Side-chain changes in a minibinder against a Burkholderiaceae antitoxin-domain protein

The target was an antitoxin Xre/MbcA/ParS-like toxin-binding domain-containing protein from Burkholderiaceae, or possibly one domain of it: MTNTSLENARIEHVIRRAAIAAVIFDPVGAKALLAFSDAEIGRRFKTKLWEVVGVATIYNLDLPAIRNEEQSLSRRIDRASKRRTTEHGPPNATVLGSSDGLSLVRQGKILRAIDFCEAAGLTEKKLNKNVASGRLFSFDVGRESYIPAFFLPSVIDRNDLARVIRRLRDASGSKKWEFFTTPIGPEGGSTPLQLLANKEVKRVLVAAEGFMKRSPN

The starting design was a 91-residue minibinder: PPMTPEEVREYGFELELFGMPPSDDPEIKRLQYEAYQAYQRIEALEDSGASPEEIERAKEEFYRIYREYLRAAGMDPEEAEERVRDEEEEL

The site combined a hydrophobic patch (the target's Phe116, Ala120, Leu122 and Leu136) with many lysines and arginines. The binder's helix 1 lay across the patch, helix 2 faced the target's Lys125, Lys126 and Lys129, and helix 4 reached its Arg135, Asn159 and Arg166. Below, all changes are in the binder, residues numbered above 91 are the target's, and lower numbers are the binder's unless stated otherwise. Every structure and every verdict on binding came from prediction, not measurement. Each variant was built on the best design so far, called the working design, and compared with it.

The first variant was Leu17Asp + Asp86Glu. Leu17 had rested against the target's Asn130 and Leu136, while Asp86 only grazed Arg163 and Arg166. The variant was predicted to bind much worse and was dropped. It could not be placed reliably on the target, so its contacts were unknown, but burying a carboxylate beside Leu136 may have been costly.

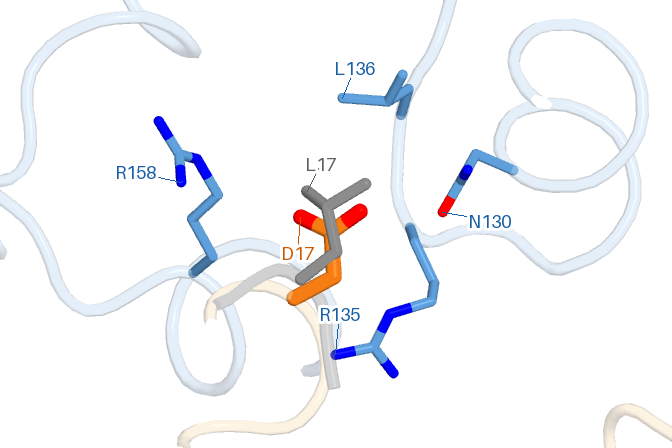
Leu17Asp near the target's Asn130, Arg135 and Leu136, with the old side chain gray, the new one orange and target residues blue. Only one of the repeated predictions is pictured each time, with dashes for its possible hydrogen bonds; the text goes by what most predictions agree on, which may be fewer bonds.

Next came Arg9Tyr + Phe13Val + Glu16Tyr. Arg9 had touched the target's Arg43 and Gly121, Phe13 sat in the hydrophobic patch, and Glu16 made a hydrogen bond to Ser154 and a salt bridge with Arg158. The modelled interaction became far weaker, and no dependable arrangement emerged. Shrinking a hydrophobic anchor while removing a charge pair probably left helix 1 poorly held.

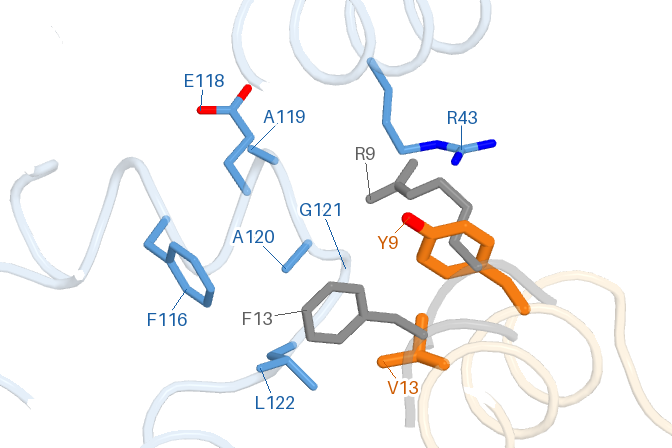
Arg9Tyr and Phe13Val with the target's Arg43, Phe116, Ala120 and Leu122.

In Glu10Gln + Glu87Gln + Glu90Phe, three acids became neutral. Glu10 had lain against Gly121, Leu122 and Lys126, Glu87 paired with Arg135 and Arg166, and Glu90 touched Arg166. This was a better predicted binder and became the working design. Gln10 stayed on Gly121 and Lys126, Gln87 hydrogen-bonded to Arg135 and Asn159, and Phe90 settled against Arg135 and Ala162. Aromatic packing and hydrogen bonds plausibly outweighed the lost salt bridges, though no single change could be credited.

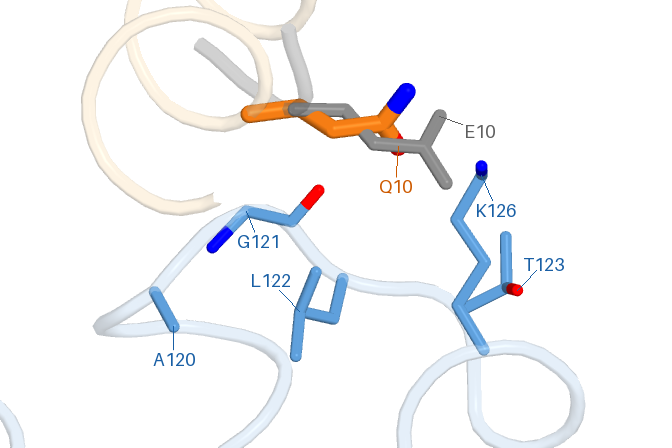
Glu10Gln beside the target's Gly121, Leu122 and Lys126.

Ile28Leu + Lys29Arg + Glu43Asp altered helix 2, where Glu43 formed a salt bridge with Lys126 and the other two had no lasting target contact. The changes were predicted to destabilize the complex. Asp43 kept the bridge, but Arg9 lost its hydrogen bond to the Glu118 backbone, and both Arg9 and Gln10 left Gly121. The local contacts did not explain those losses.

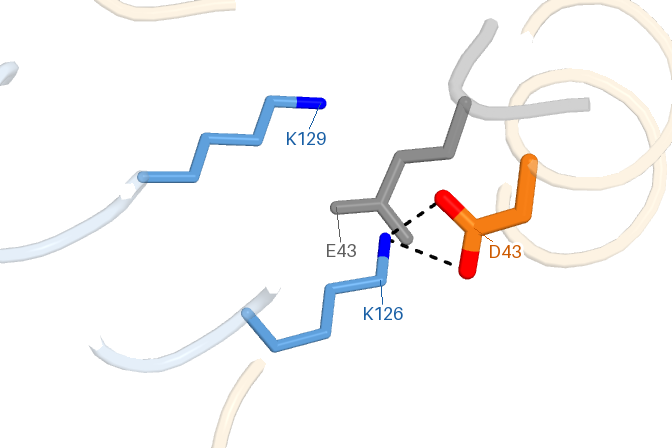
Glu43Asp with the target's Lys126 and Lys129.

Phe18Leu + Leu70Phe involved one residue that leaned on Arg135, Phe18, and one outside the interface. Predicted binding was essentially unchanged, so the working design stayed as it was. Leu18 only brushed Arg135, while Tyr39 gained a hydrogen bond to it. Small gains and losses may have cancelled.

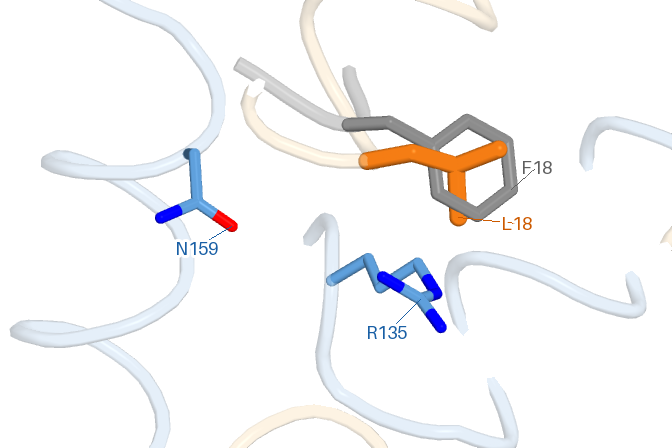
Phe18Leu near the target's Arg135 and Asn159.

Arg9Val + Glu16Gln followed. Arg9 had reached the target's Arg43, Gly121 and Glu118 backbone, and Glu16 met Ser154 and Arg158. The result was a far poorer predicted binder. Gln16 hydrogen-bonded to Arg158 instead of Ser154, Val9 made no persistent contact, and Gln10 came away from Gly121 and Lys126. Valine was probably too short to hold this end of the helix, although the missing charge at 16 could also have mattered.

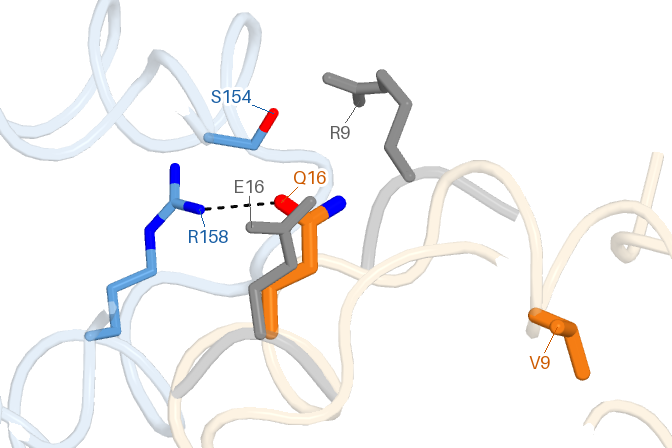
Arg9Val + Glu16Gln, with the old binder laid onto the new pose and the target's Ser154 and Arg158 drawn.

In Tyr39Glu + Arg83Phe, the old tyrosine had skimmed Lys126 and Asn130, and the arginine had paired with Asp157 and touched Asn159. The modelled interaction got weaker. Glu39 found a salt bridge with Lys129, and Phe83 lay against Asn159 and Arg163, but Asp86 lost its links to Asn159, Arg163 and Arg166. The polar network on helix 4 seemed worth more than the new contacts.

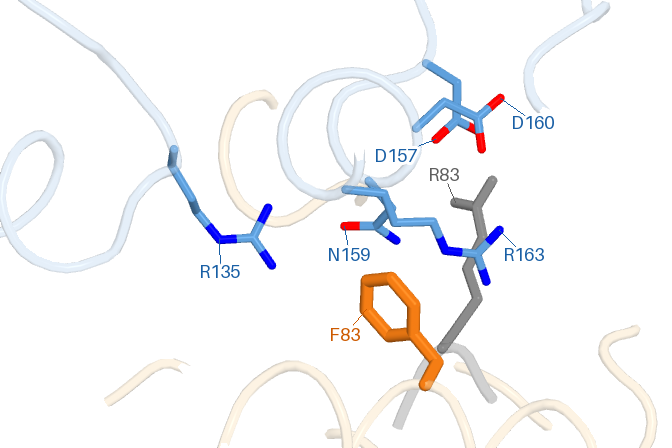
Arg83Phe among the target's Asp157, Asn159, Asp160 and Arg163.

Glu6Asn + Glu89Tyr changed both ends of the binder. Glu6 had hardly reached Gly121, and Glu89 formed a salt bridge with Arg166. The pair was predicted to stabilize the complex and was carried into the working design. Asn6 now sat against Gly121, and Tyr89 against Arg166. An aromatic ring offers arginine a broad contact surface, which may have repaid the lost bridge, but the closer fit at position 6 could equally have helped.

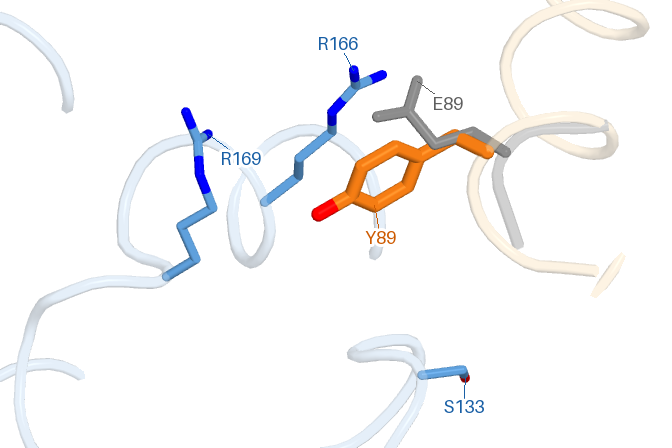
Glu89Tyr with the target's Ser133, Arg166 and Arg169.

Glu16His + Gly19Ala + Tyr39Asp replaced the acid that held Ser154 and Arg158, along with two residues in only glancing contact. The variant was predicted to bind much worse. His16 hydrogen-bonded to the Phe151 backbone, Ala19 touched Arg158 and Asn159, and Asp39 found no steady partner. Losing the salt bridge at 16, along with those from Arg83 to Asp157 and Asp160, likely outweighed the added packing.

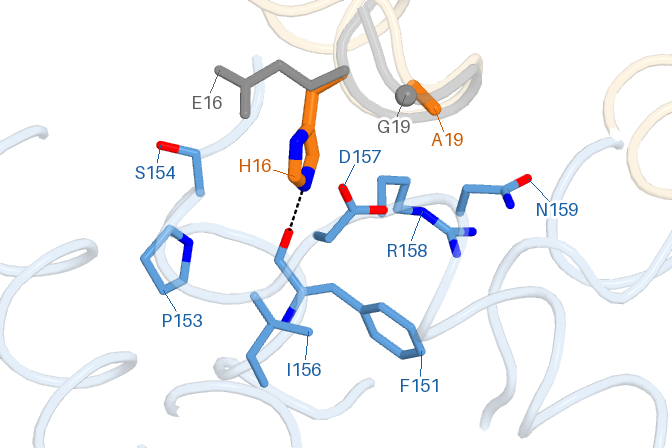
Glu16His and Gly19Ala near the target's Phe151, Ser154, Arg158 and Asn159.

The next variant was Gln40Glu + Asp47Asn + Leu91Tyr. Gln40 had hydrogen-bonded to Lys126, Asp47 bridged Lys125 and Lys129, and Leu91 grazed Arg135. The modelled interaction was much weaker. Glu40 paired with Lys126 and Tyr91 hydrogen-bonded to Arg135, but Asn47 scarcely met Lys125, and Glu16 lost its salt bridge. Since Glu43 already served Lys126, another acid there perhaps could not replace the one at 47.

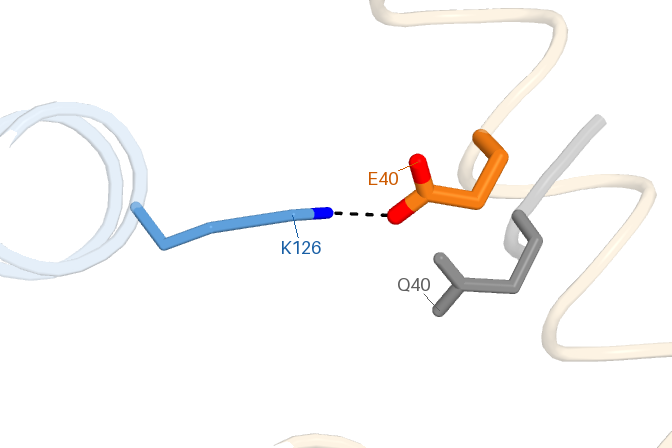
Gln40Glu beside the target's Lys126.

Before Gln10Val + Arg83Tyr, Gln10 had lain on Gly121 and Lys126, and Arg83 had paired with Asp157 and Asp160. This was a much poorer predicted binder. Val10 added contact with Leu122, but Tyr83 kept only Asn159, and Glu16 lost its bonds to Ser154 and Arg158. Leaving the target's aspartates without their positive partner was one likely cost.

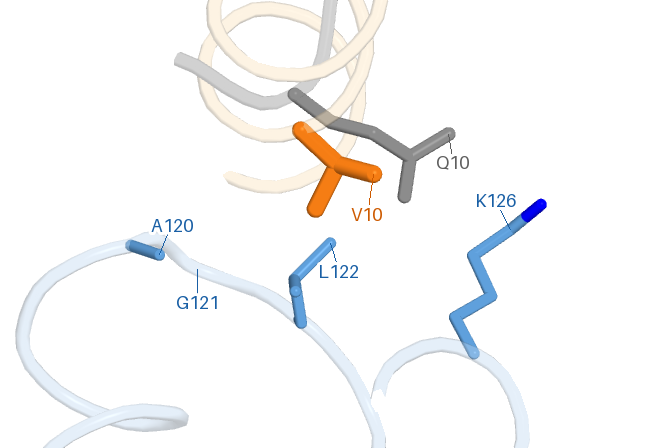
Gln10Val with the target's Gly121, Leu122 and Lys126.

Asn6Glu + Arg9Ser + Gln87Lys came next. Asn6 and Arg9 had both touched Gly121, Arg9 also bonded to the Glu118 backbone, and Gln87 linked Arg135 and Asn159. The set was predicted to destabilize the complex greatly. Ser9 hydrogen-bonded to the target's Arg43, but Glu6 and Gln10 lost their hold, and Lys87 kept only Asn159. The start of helix 1 apparently loosened, and Arg135 may have repelled the lysine.

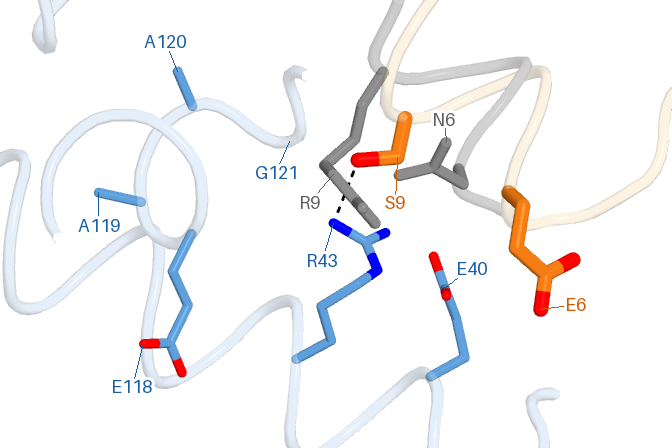
Arg9Ser and Asn6Glu near the target's Arg43, Glu118 and Gly121.

Glu16Asn + Tyr89Glu exchanged the partner of Ser154 and Arg158 and the ring lying on Arg166. Predicted binding was far worse. Glu89 formed a salt bridge with Arg166, while Asn16 bonded to the Pro153 backbone and touched Ser154 but not Arg158. Short, neutral asparagine seemed a poor stand-in for glutamate, though removing the tyrosine may have contributed.

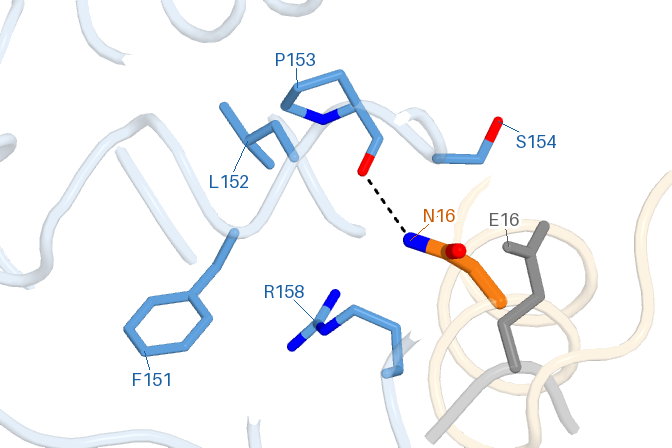
Glu16Asn with the target's Pro153, Ser154 and Arg158.

Phe13Met + Asp47Glu preserved the general character of each side chain. Phe13 had nestled among Phe116, Ala120, Leu122 and Leu136, and Asp47 sat between Lys125 and Lys129. The modelled interaction weakened. Met13 kept Ala120 and Leu122 and reached Pro153, but missed Phe116 and Leu136, while Glu47 paired with Lys125 alone. Shape evidently mattered in addition to hydrophobicity and charge, at one or both positions.

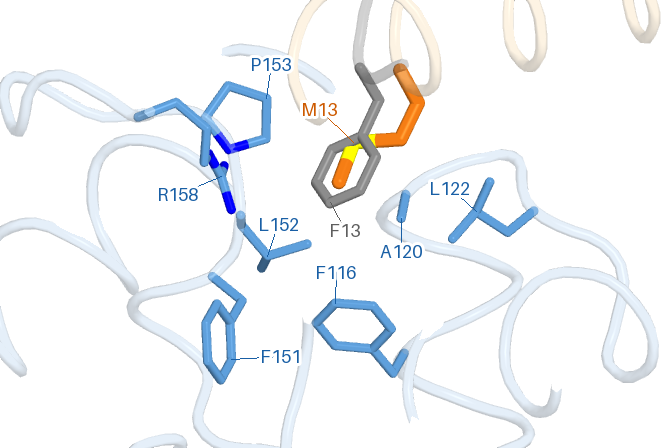
Phe13Met among the target's Phe116, Ala120, Leu122 and Pro153.

Asn6Asp + Arg9Glu + Tyr89Arg altered the charge at each position. Asn6 had touched Gly121, Arg9 lay near the target's like-charged Arg43, and Tyr89 covered Arg166. The variant was predicted to bind far worse. Glu9 did pair with the target's Arg43, but gave up Glu118 and Gly121. Asp6 lost contact, and Arg89 put a positive charge beside Arg166. Relieving one repulsion probably could not offset lost contacts and a new repulsion elsewhere.

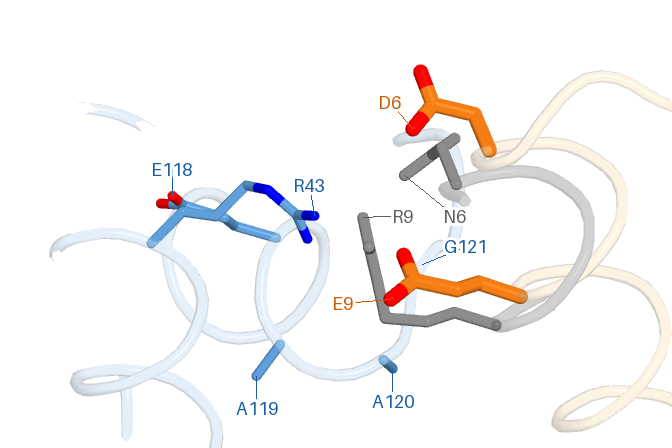
Arg9Glu and Asn6Asp beside the target's Arg43, Glu118 and Gly121.

In Glu14Tyr + Arg83His, the glutamate had touched Leu122 and paired with Lys126, and the arginine had bridged Asp157 and Asp160. The changes were predicted to destabilize the complex severely. Tyr14 had no stable contact, His83 held only Asn159, and Glu16 lost its bonds to Ser154 and Arg158. Removing charge pairs from two helices plausibly let the binder shift.

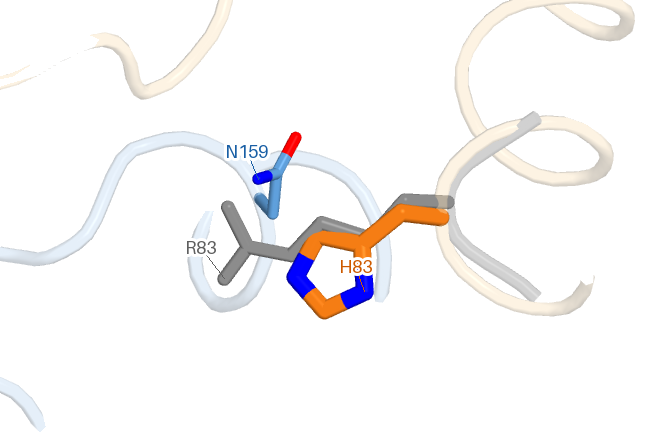
Arg83His by the target's Asn159, with the old binder laid onto the new pose.

Phe18Gln + Phe90Tyr changed two rings that rested on Arg135, with Phe90 also meeting Gly134 and Ala162. This made a poorer predicted binder. Tyr90 added a hydrogen bond to the Ala162 backbone, but Gln18 hardly reached Arg135. Since leucine at 18 had loosened that contact without a net penalty, added polarity at either position, or the loss of Glu16's salt bridge, was a likelier cause.

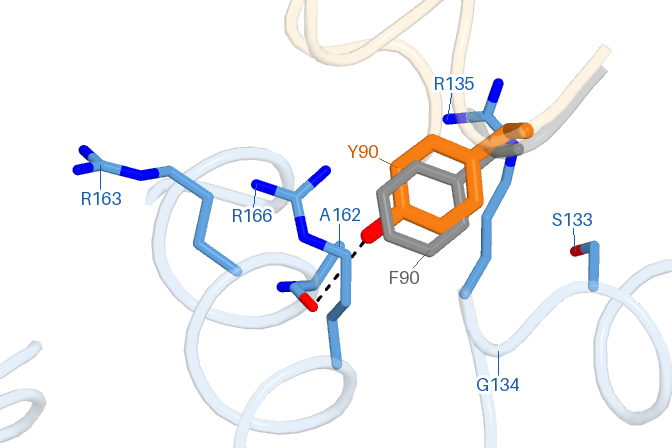
Phe90Tyr with the target's Ser133, Gly134, Arg135 and Ala162.

In Gln10Glu + Leu70Tyr + Tyr89Glu, Gln10 had touched Gly121 and Lys126, Leu70 was away from the interface, and Tyr89 lay on Arg166. The variant was predicted to bind worse. Glu10 kept only Lys126, Tyr70 stayed clear of the target, and Glu89 touched Arg166 without a salt bridge. Neither acid formed a charge pair, so they may have shed water for little return.

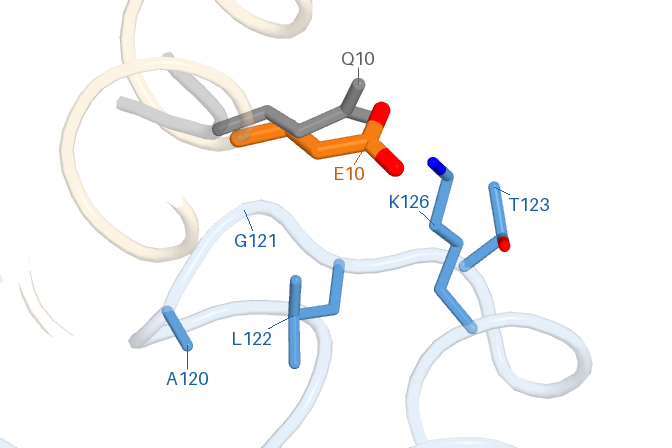
Gln10Glu near the target's Gly121, Leu122 and Lys126.

The best design overall carried Glu6Asn + Glu10Gln + Glu87Gln + Glu89Tyr + Glu90Phe and was predicted to bind far better than the start, with a confidently modelled interface: PPMTPNEVRQYGFELELFGMPPSDDPEIKRLQYEAYQAYQRIEALEDSGASPEEIERAKEEFYRIYREYLRAAGMDPEEAEERVRDQEYFL

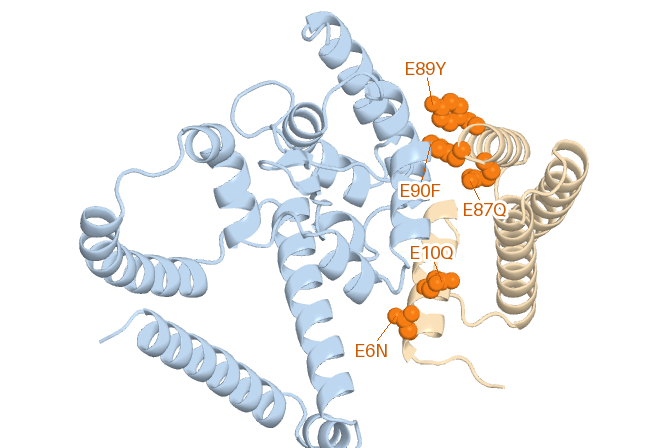
The whole final complex, with the target pale blue, the binder pale orange and side chains that differ from the start as orange spheres.

Because changes always came in groups, what this target wanted at each position remained an inference. On helix 1, the predictions favored phenylalanine at 13 in the hydrophobic patch, nonpolar residues at 17 and 18 beside Arg135, and arginine at 9 reaching the Glu118 backbone. They also favored specific charge pairs: the binder's Glu14 and Glu43 with Lys126, Glu16 with Arg158, Asp47 with Lys125 and Lys129, and Arg83 with Asp157 and Asp160.

Although the site was rich in positive charge, the predictions did not favor acids everywhere. They preferred neutral amides at 6 and 10 near Gly121 and at 87 between Arg135 and Asn159, with tyrosine at 89 and phenylalanine at 90 lying against target arginines. They argued against shortening Arg9, replacing the ring at 13, putting an acid at 17, or neutralizing positions 14, 16, 47 and 83, even when the replacement made a new contact of its own.